Mutating a minibinder against a Hyphomicrobiales acyl carrier protein

A methionine sits on a helix of this acyl carrier protein from Hyphomicrobiales, its greasy side chain flanked by acidic residues on one side and basic ones on the other. Our 93-residue minibinder is modelled across it. All structures and binding effects here are computed predictions, not measurements.

Target sequence: MNFADYLEQVCAAIAVLWPTRRGVTPERFICFGADSLGVDGDDAVDLLMHLRKRFGTSFEQFPYDRYFGPEAGPPLGFLWKWLTGRPLEKLTVRDLARYMWNERQSLGH

Starting binder: SLRDRLRAEARRGPPRRYRIRVRGPMSDELMRYFVERQAADYQVAMSVRRDGRTYEIELEGSEEVARDVVFLLYAFFSRVLGAPPESVTLEEL

A model of the two together, with the target as the first chain:
Amino acid sequence: MNFADYLEQVCAAIAVLWPTRRGVTPERFICFGADSLGVDGDDAVDLLMHLRKRFGTSFEQFPYDRYFGPEAGPPLGFLWKWLTGRPLEKLTVRDLARYMWNERQSLGH
Amino acid sequence: SLRDRLRAEARRGPPRRYRIRVRGPMSDELMRYFVERQAADYQVAMSVRRDGRTYEIELEGSEEVARDVVFLLYAFFSRVLGAPPESVTLEEL
């Protein structure tokens, strides 16, 4: 299996959870970014848990805070990061699939 | 919801007892919050105590619930601290 096939499978798996009129394509942003899927912090955790169960990716080194922001809940995370002005980074579906592929390859799959 | 579906599917396995040990600089208050949230979301009994720099979580539920909690610990540490826990172990009691 090559990356192009893997990416197609990841797009399909995400589409099961986020049905959208424009479809889930490699160029779409997950959370922060123009015309994103709108997957916020709590939803991102659930999305990645679904991908872990489907593809086996552990996500142990995944930088959640960089792309999805802090824990959504009153008092702890989102207000502090919001007040500090640190912007979220953009993550496309392709970027996420690349992370998953690289973890898979490092484990000898 | 997706959360409800994922939690319900995880609960379907036979209940057993598990211990999760997580090492890292998380506060007692935040660890209690985490454990209480997962216990409510998964509808399982959970407890936590601190043993030095390690938190010991006990839960009564399926293996899938226990593995979900391990995953959620990694996500929680990353979102709160910007780094994963130093270690996480899972054992059946």
């Amino acid at each position: 299996m090559n990356f192009a096939d893997y990416l197609e499978q990841v797009c399909a798996a995400i589409a099961v959870l986020w049905p959208t009129r424009r479809g889930v394509t490699p160029e779409r942003f997950i959370c922060f970014g123009a015309d994103s899927l709108g997957v916020d912090g709590d939803d991102a955790v659930d999305l990645l848990m679904h991908l872990r169960k489907r593809f086996g990716t552990s996500f142990e080194q995944f930088p959640y805070d960089r792309y999805f922001g802090p824990e959504a809940g009153p008092p702890l995370g989102f207000l502090w990061k919001w007040l500090t002005g640190r912007p979220l980074e953009k993550l496309t579906v392709r970027d996420l699939a690349r992370y998953m592929w690289n973890e898979r390859q490092s484990l000898g799959h | 919801s997706l959360r409800d579906r994922l939690r319900a599917e995880a609960r379907r396995g036979p209940p057993r007892r598990y211990r999760i040990r997580v090492r890292g600089p998380m506060s007692d208050e935040l660890m209690r919050y985490f454990v209480e949230r997962q216990a409510a979301d998964y509808q399982v009994a959970m407890s936590v105590r601190r043993d030095g720099r390690t938190y010991e979580i006990e839960l009564e539920g399926s293996e899938e619930v226990a593995r979900d909690v391990v995953f959620l610990l990694y996500a929680f540490f990353s979102r709160v601290l910007g780094a994963p826990p130093e270690s996480v172990t899972l054992e059946e009691l």

The starting design is the current lead until a mutant outranks it. Its third helix supplies most of the contacts, with help from the first and second.

We begin with glutamate in place of the binder's Arg79, a third-helix residue that lies against the target's Val45, Tyr64 and Pro70 and forms salt bridges with Asp42 and Glu71. For this binder, the mutation is predicted to hinder binding severely. No reliable pose emerges, probably because the new carboxylate is repelled by those acids.

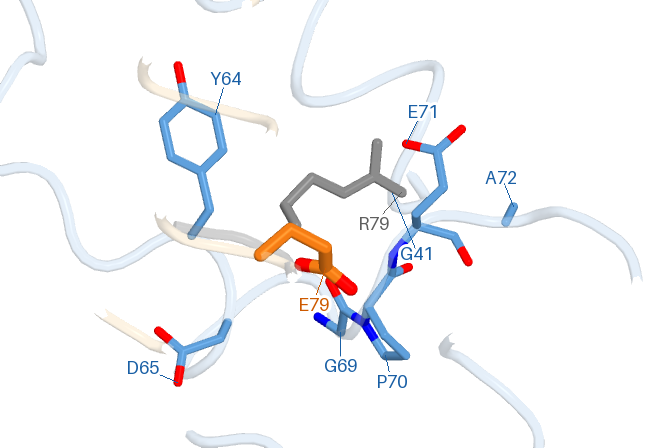
Glutamate at 79 overlaid on the earlier pose near target Tyr64, Pro70 and Glu71, with the old side chain gray, the new orange and target residues blue. Each close-up shows one of several predicted models, with close polar atoms joined by dashes; some don't hold up in repeat predictions, and the text doesn't count them.

In the first helix, methionine in place of Arg5 comes with tyrosine in place of Arg7. Arg5 grazes the target's Leu17, while Arg7 pairs with Asp46. Compared with the current lead, this mutant shows a loss of predicted affinity. Neither newcomer keeps a steady contact, and shedding positive charge near an acidic patch may be the cost.

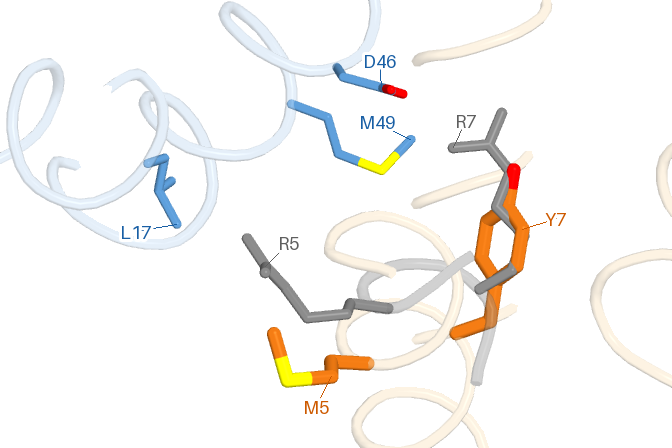
Methionine at 5 and tyrosine at 7, with target Leu17, Asp46 and Met49.

Next comes isoleucine in place of third-helix Ala75, which touches the target's Val45 and Tyr64, with threonine in place of Pro84, a loop residue brushing Glu60 and Gln61. It would seem that the pair leaves predicted affinity higher, and this becomes the current lead. Ile75 rests on Tyr64, Thr84 rests on Gln61, and the binder's Ser78 gains hydrogen bonds to Asp65, although Arg7 loses its salt bridge. A snugger fit is plausible, but neither mutation can take the credit alone.

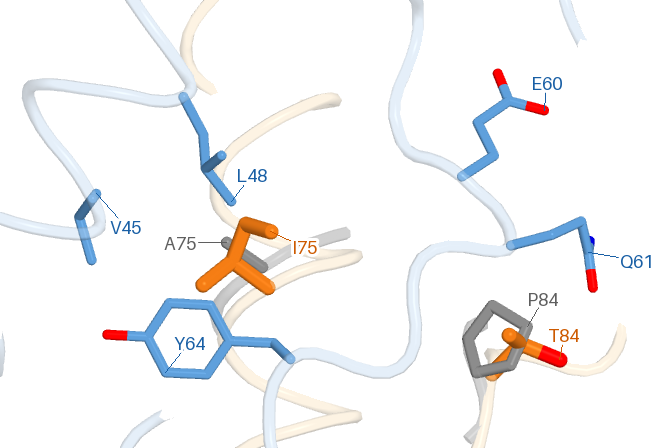
Isoleucine at 75 and threonine at 84, with target Val45, Glu60, Gln61 and Tyr64.

Aspartate in place of second-helix Tyr42 is paired with isoleucine in place of third-helix Leu81. The originals only skim the target's Met49 and Trp80, respectively. After these mutations, computed affinity is much lower. Neither new residue holds a contact, and the binder's Leu2 and Arg3 lose theirs with Leu17 and Asp46. Perhaps the helices shift, since such marginal side chains hardly explain the drop directly.

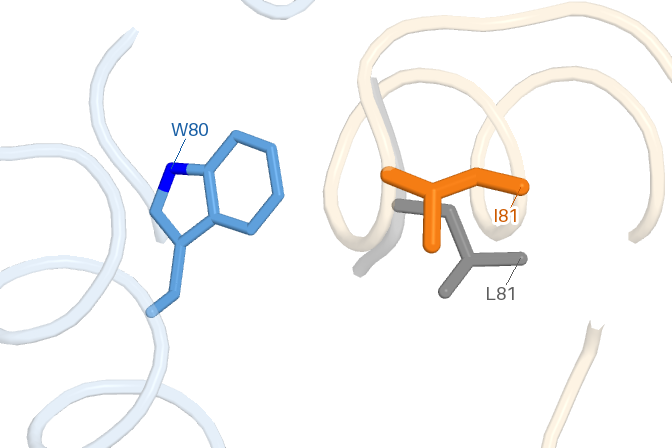
Isoleucine at 81, with target Trp80.

Now we put methionine in place of Arg79, which in this lead touches the target's Tyr64 and pairs with Glu71. This leaves the modelled hold on the target about as it was, so the lead stays. Methionine lies along Tyr64, Pro70, Glu71 and Phe78, suggesting that the salt bridge is dispensable.

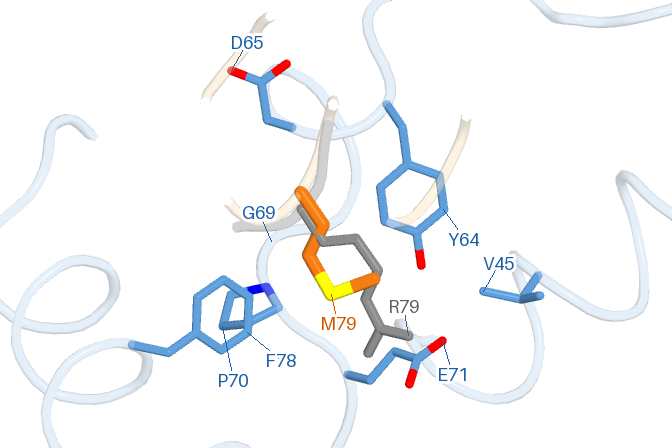
Methionine at 79, with target Tyr64, Pro70, Glu71 and Phe78.

Arginine in place of Asp68 alters a third-helix residue that leans on the target's Met49 and bridges to Arg52 and Lys53. The mutation is predicted to hinder binding badly. The complex cannot be placed with confidence, most likely because a positive charge now faces a basic patch.

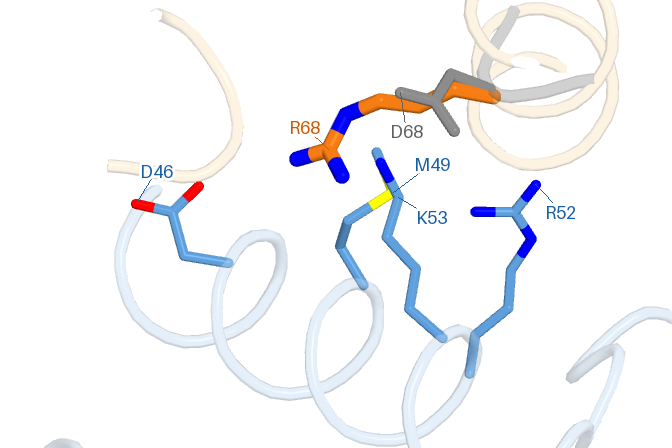
Arginine at 68 overlaid on the earlier pose, with target Met49, Arg52 and Lys53.

Serine in place of Arg37 accompanies glutamate in place of Phe71. From the second helix, Arg37 pairs with the target's Asp42 and Glu71; from the third, Phe71 nestles among Leu48, Met49, Arg52 and Phe59. Against the current lead, this mutant shows a large loss of predicted affinity. It has no convincing pose. Burying a carboxylate in a greasy pocket should be costly, though the missing arginine may contribute.

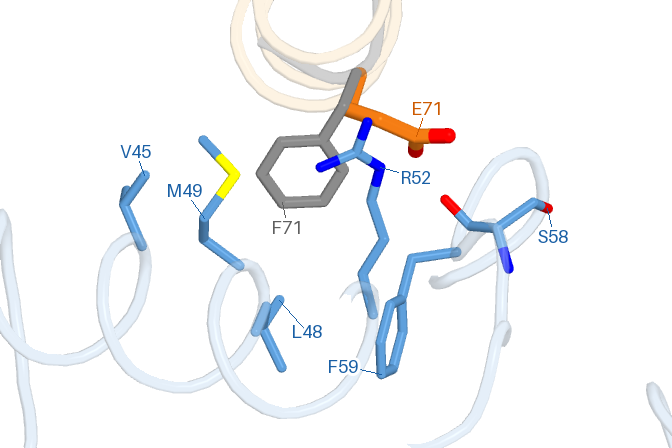
Glutamate at 71 overlaid on the earlier pose, with target Leu48, Met49, Arg52 and Phe59.

Another mutant has glutamine in place of first-helix Leu6, which covers the target's Met49, and isoleucine in place of Arg79, the neighbour of Tyr64 and Glu71. Together they seem to leave computed affinity lower. Gln6 still reaches Met49 and Ile79 meets Tyr64 and Pro70, but Glu71 loses its salt bridges to both position 79 and Arg37. A polar amide may cover methionine poorly, or the branched isoleucine may fit awkwardly.

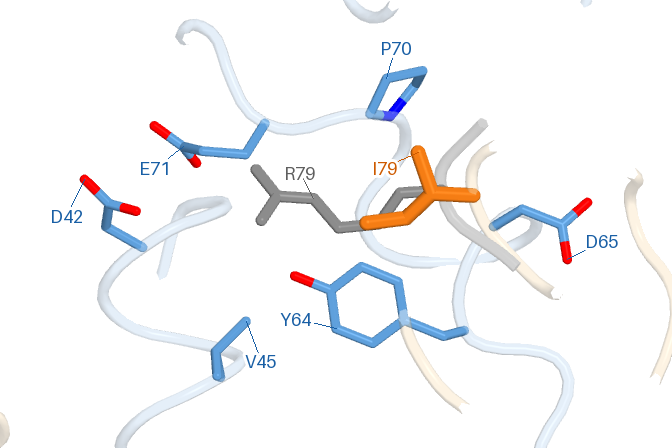
Isoleucine at 79, with target Tyr64, Pro70 and Glu71.

Lysine in place of third-helix Glu64, the partner of the target's Lys53, comes with isoleucine in place of Phe71, in the pocket by Leu48 and Phe59. After these mutations, expected affinity is far lower. The model finds no dependable arrangement. Lysine facing lysine could be responsible, as could a pocket underfilled without the aromatic ring.

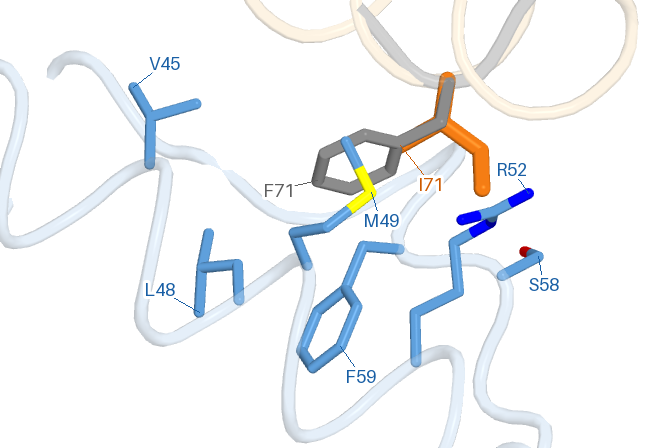
Isoleucine at 71 overlaid on the earlier pose, with target Leu48, Met49, Arg52 and Phe59.

Further along the third helix, tyrosine in place of Ser78 joins methionine in place of Val80. Ser78 hydrogen-bonds to the target's Asp65 and the Tyr64 backbone, while Val80 grazes Trp80. The pair leaves the predicted hold looser. Tyr78 spreads over Gln61 to Tyr64 and Met80 reaches Pro74, but those hydrogen bonds disappear, as do the salt bridges to Glu71. The added packing apparently does not repay the polar losses.

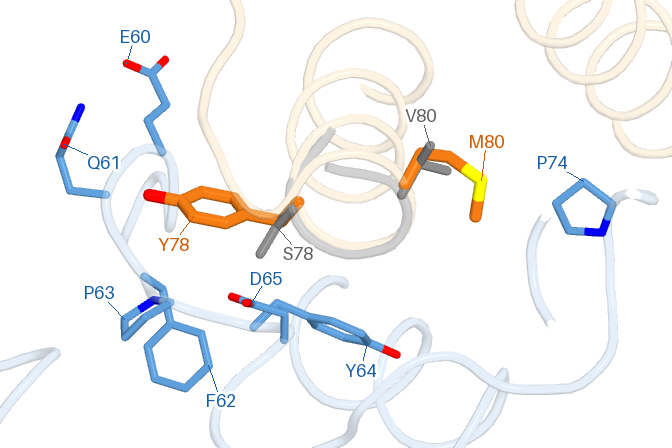
Tyrosine at 78 and methionine at 80, with target Gln61 to Asp65 and Pro74.

Alanine in place of Gly82 changes a loop residue just within reach of the target's Asp65 and Trp80. For this binder, it is predicted to be roughly neutral, and it is not kept. Alanine merely brushes Asp65 and Arg86, so its methyl group probably adds little.

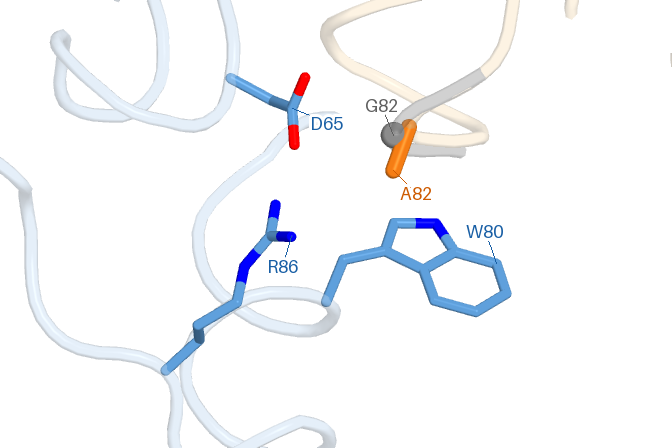
Alanine at 82, with target Asp65, Trp80 and Arg86.

Then comes arginine in place of Ser78, whose partners are the target's Asp65 and the Tyr64 backbone. Relative to the current lead, the mutant shows a gain in predicted affinity, and it takes over. Arg78 forms a salt bridge with Asp65, lies against Tyr64 and hydrogen-bonds to the Phe62 backbone. Its long stem and charged tip appear to suit an aromatic ring beside an acid.

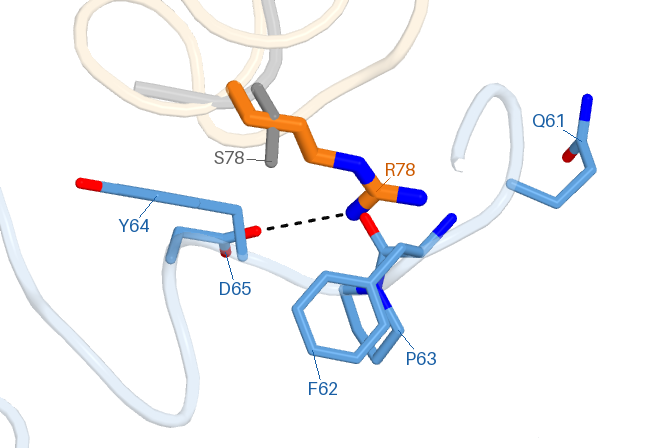
Arginine at 78, with target Phe62, Tyr64 and Asp65.

Tyrosine in place of Arg3 removes a first-helix partner of the target's Asp42 and Asp46. It would seem to leave computed affinity about where it was, and the arginine stays. Tyrosine rests on Asp46 without salt bridges, so those charge pairs may be worth little, perhaps because water competes for them.

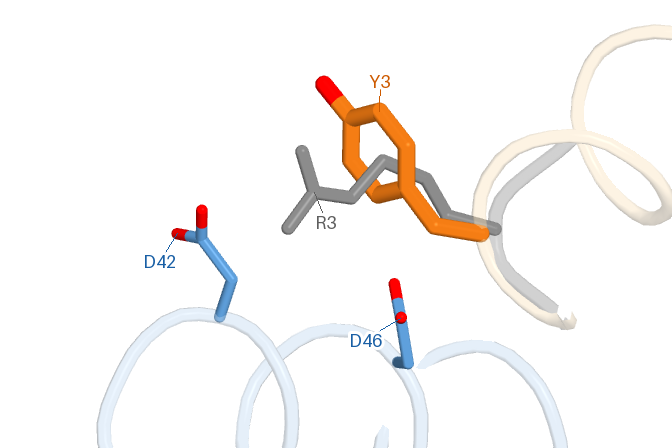
Tyrosine at 3, with target Asp42 and Asp46.

We also try serine in place of Arg79, which now bridges to the target's Asp42 and Glu71 and touches Val45 and Tyr64. Afterwards, predicted affinity is about the same, and the lead is unchanged. Serine scarcely reaches Tyr64, while the binder's Leu2, Tyr33 and Arg37 pick up contacts that may compensate. With methionine also tolerated, glutamate's penalty looks like repulsion rather than a need for arginine.

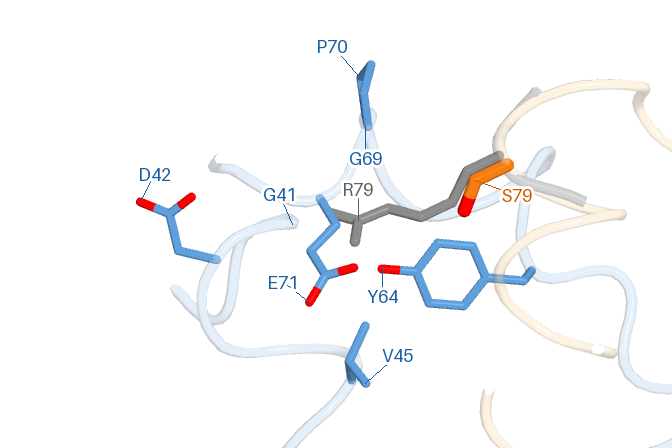
Serine at 79, with target Asp42, Val45, Tyr64 and Glu71.

Tryptophan in place of Tyr42, on the fringe of the target's Met49, is combined with asparagine in place of Arg78, the partner of Phe62, Tyr64 and Asp65. This leaves the modelled hold much looser. Asn78 bonds to the Tyr64 and Asp65 backbone but forms no salt bridge, Trp42 makes no lasting contact, and the first helix loses packing on Leu17, Asp46 and Met49. That helix also suffered in the other Tyr42 mutant, hinting that the tyrosine supports it.

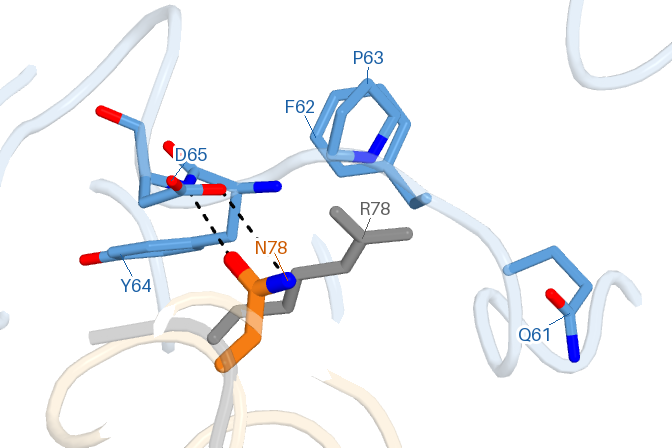
Asparagine at 78, with target Phe62, Tyr64 and Asp65.

Leucine in place of Ile75, which sits on the target's Tyr64, comes with lysine in place of Arg79, the partner of Asp42 and Glu71. The pair is predicted to hinder binding. Leu75 adds Val45 and Leu48, and Lys79 keeps the bridge to Glu71, but both position 79 and Arg37 lose theirs to Asp42. Since 79 tolerates other residues, leucine is a suspect, though the contacts do not settle it.

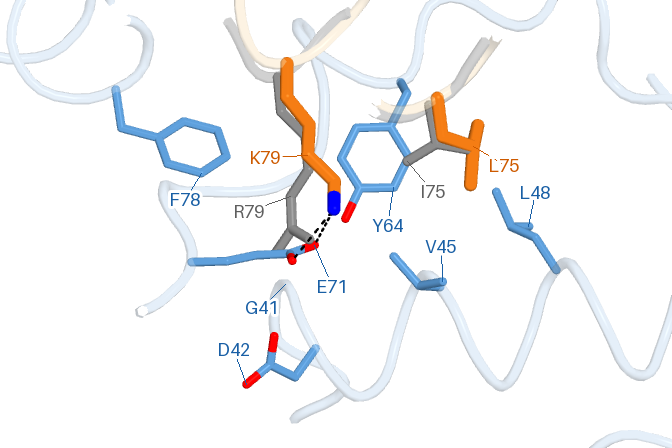
Leucine at 75 and lysine at 79, with target Asp42, Val45, Leu48, Tyr64 and Glu71.

The best design carries Ile75, Arg78 and Thr84, and is predicted to bind better than the start, with a confidently modelled interface.

Final binder: SLRDRLRAEARRGPPRRYRIRVRGPMSDELMRYFVERQAADYQVAMSVRRDGRTYEIELEGSEEVARDVVFLLYIFFRRVLGATPESVTLEEL

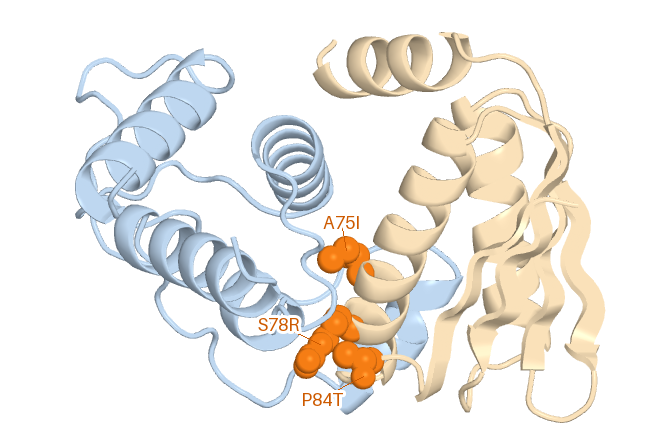
The final complex, target pale blue and binder pale orange, with mutated side chains as orange spheres.

The predictions favor a binder whose third helix matches the target's charges around a hydrophobic centre. The clearest preferences are an acid at binder position 68, facing the target's Arg52 and Lys53, and arginine at 78, beside Tyr64 and Asp65. Paired mutations suggest, less firmly, keeping Phe71 in the pocket formed by Leu48, Met49 and Phe59, Ile75 on Tyr64, Thr84 by Gln61, Leu6 on Met49, Glu64 by Lys53, Arg37 by Asp42, and the binder's Tyr42 intact. Positions 3, 79 and 82 allow some variation. Above all, the predictions disfavor placing like charges together, whether a base at 68 or an acid at 79.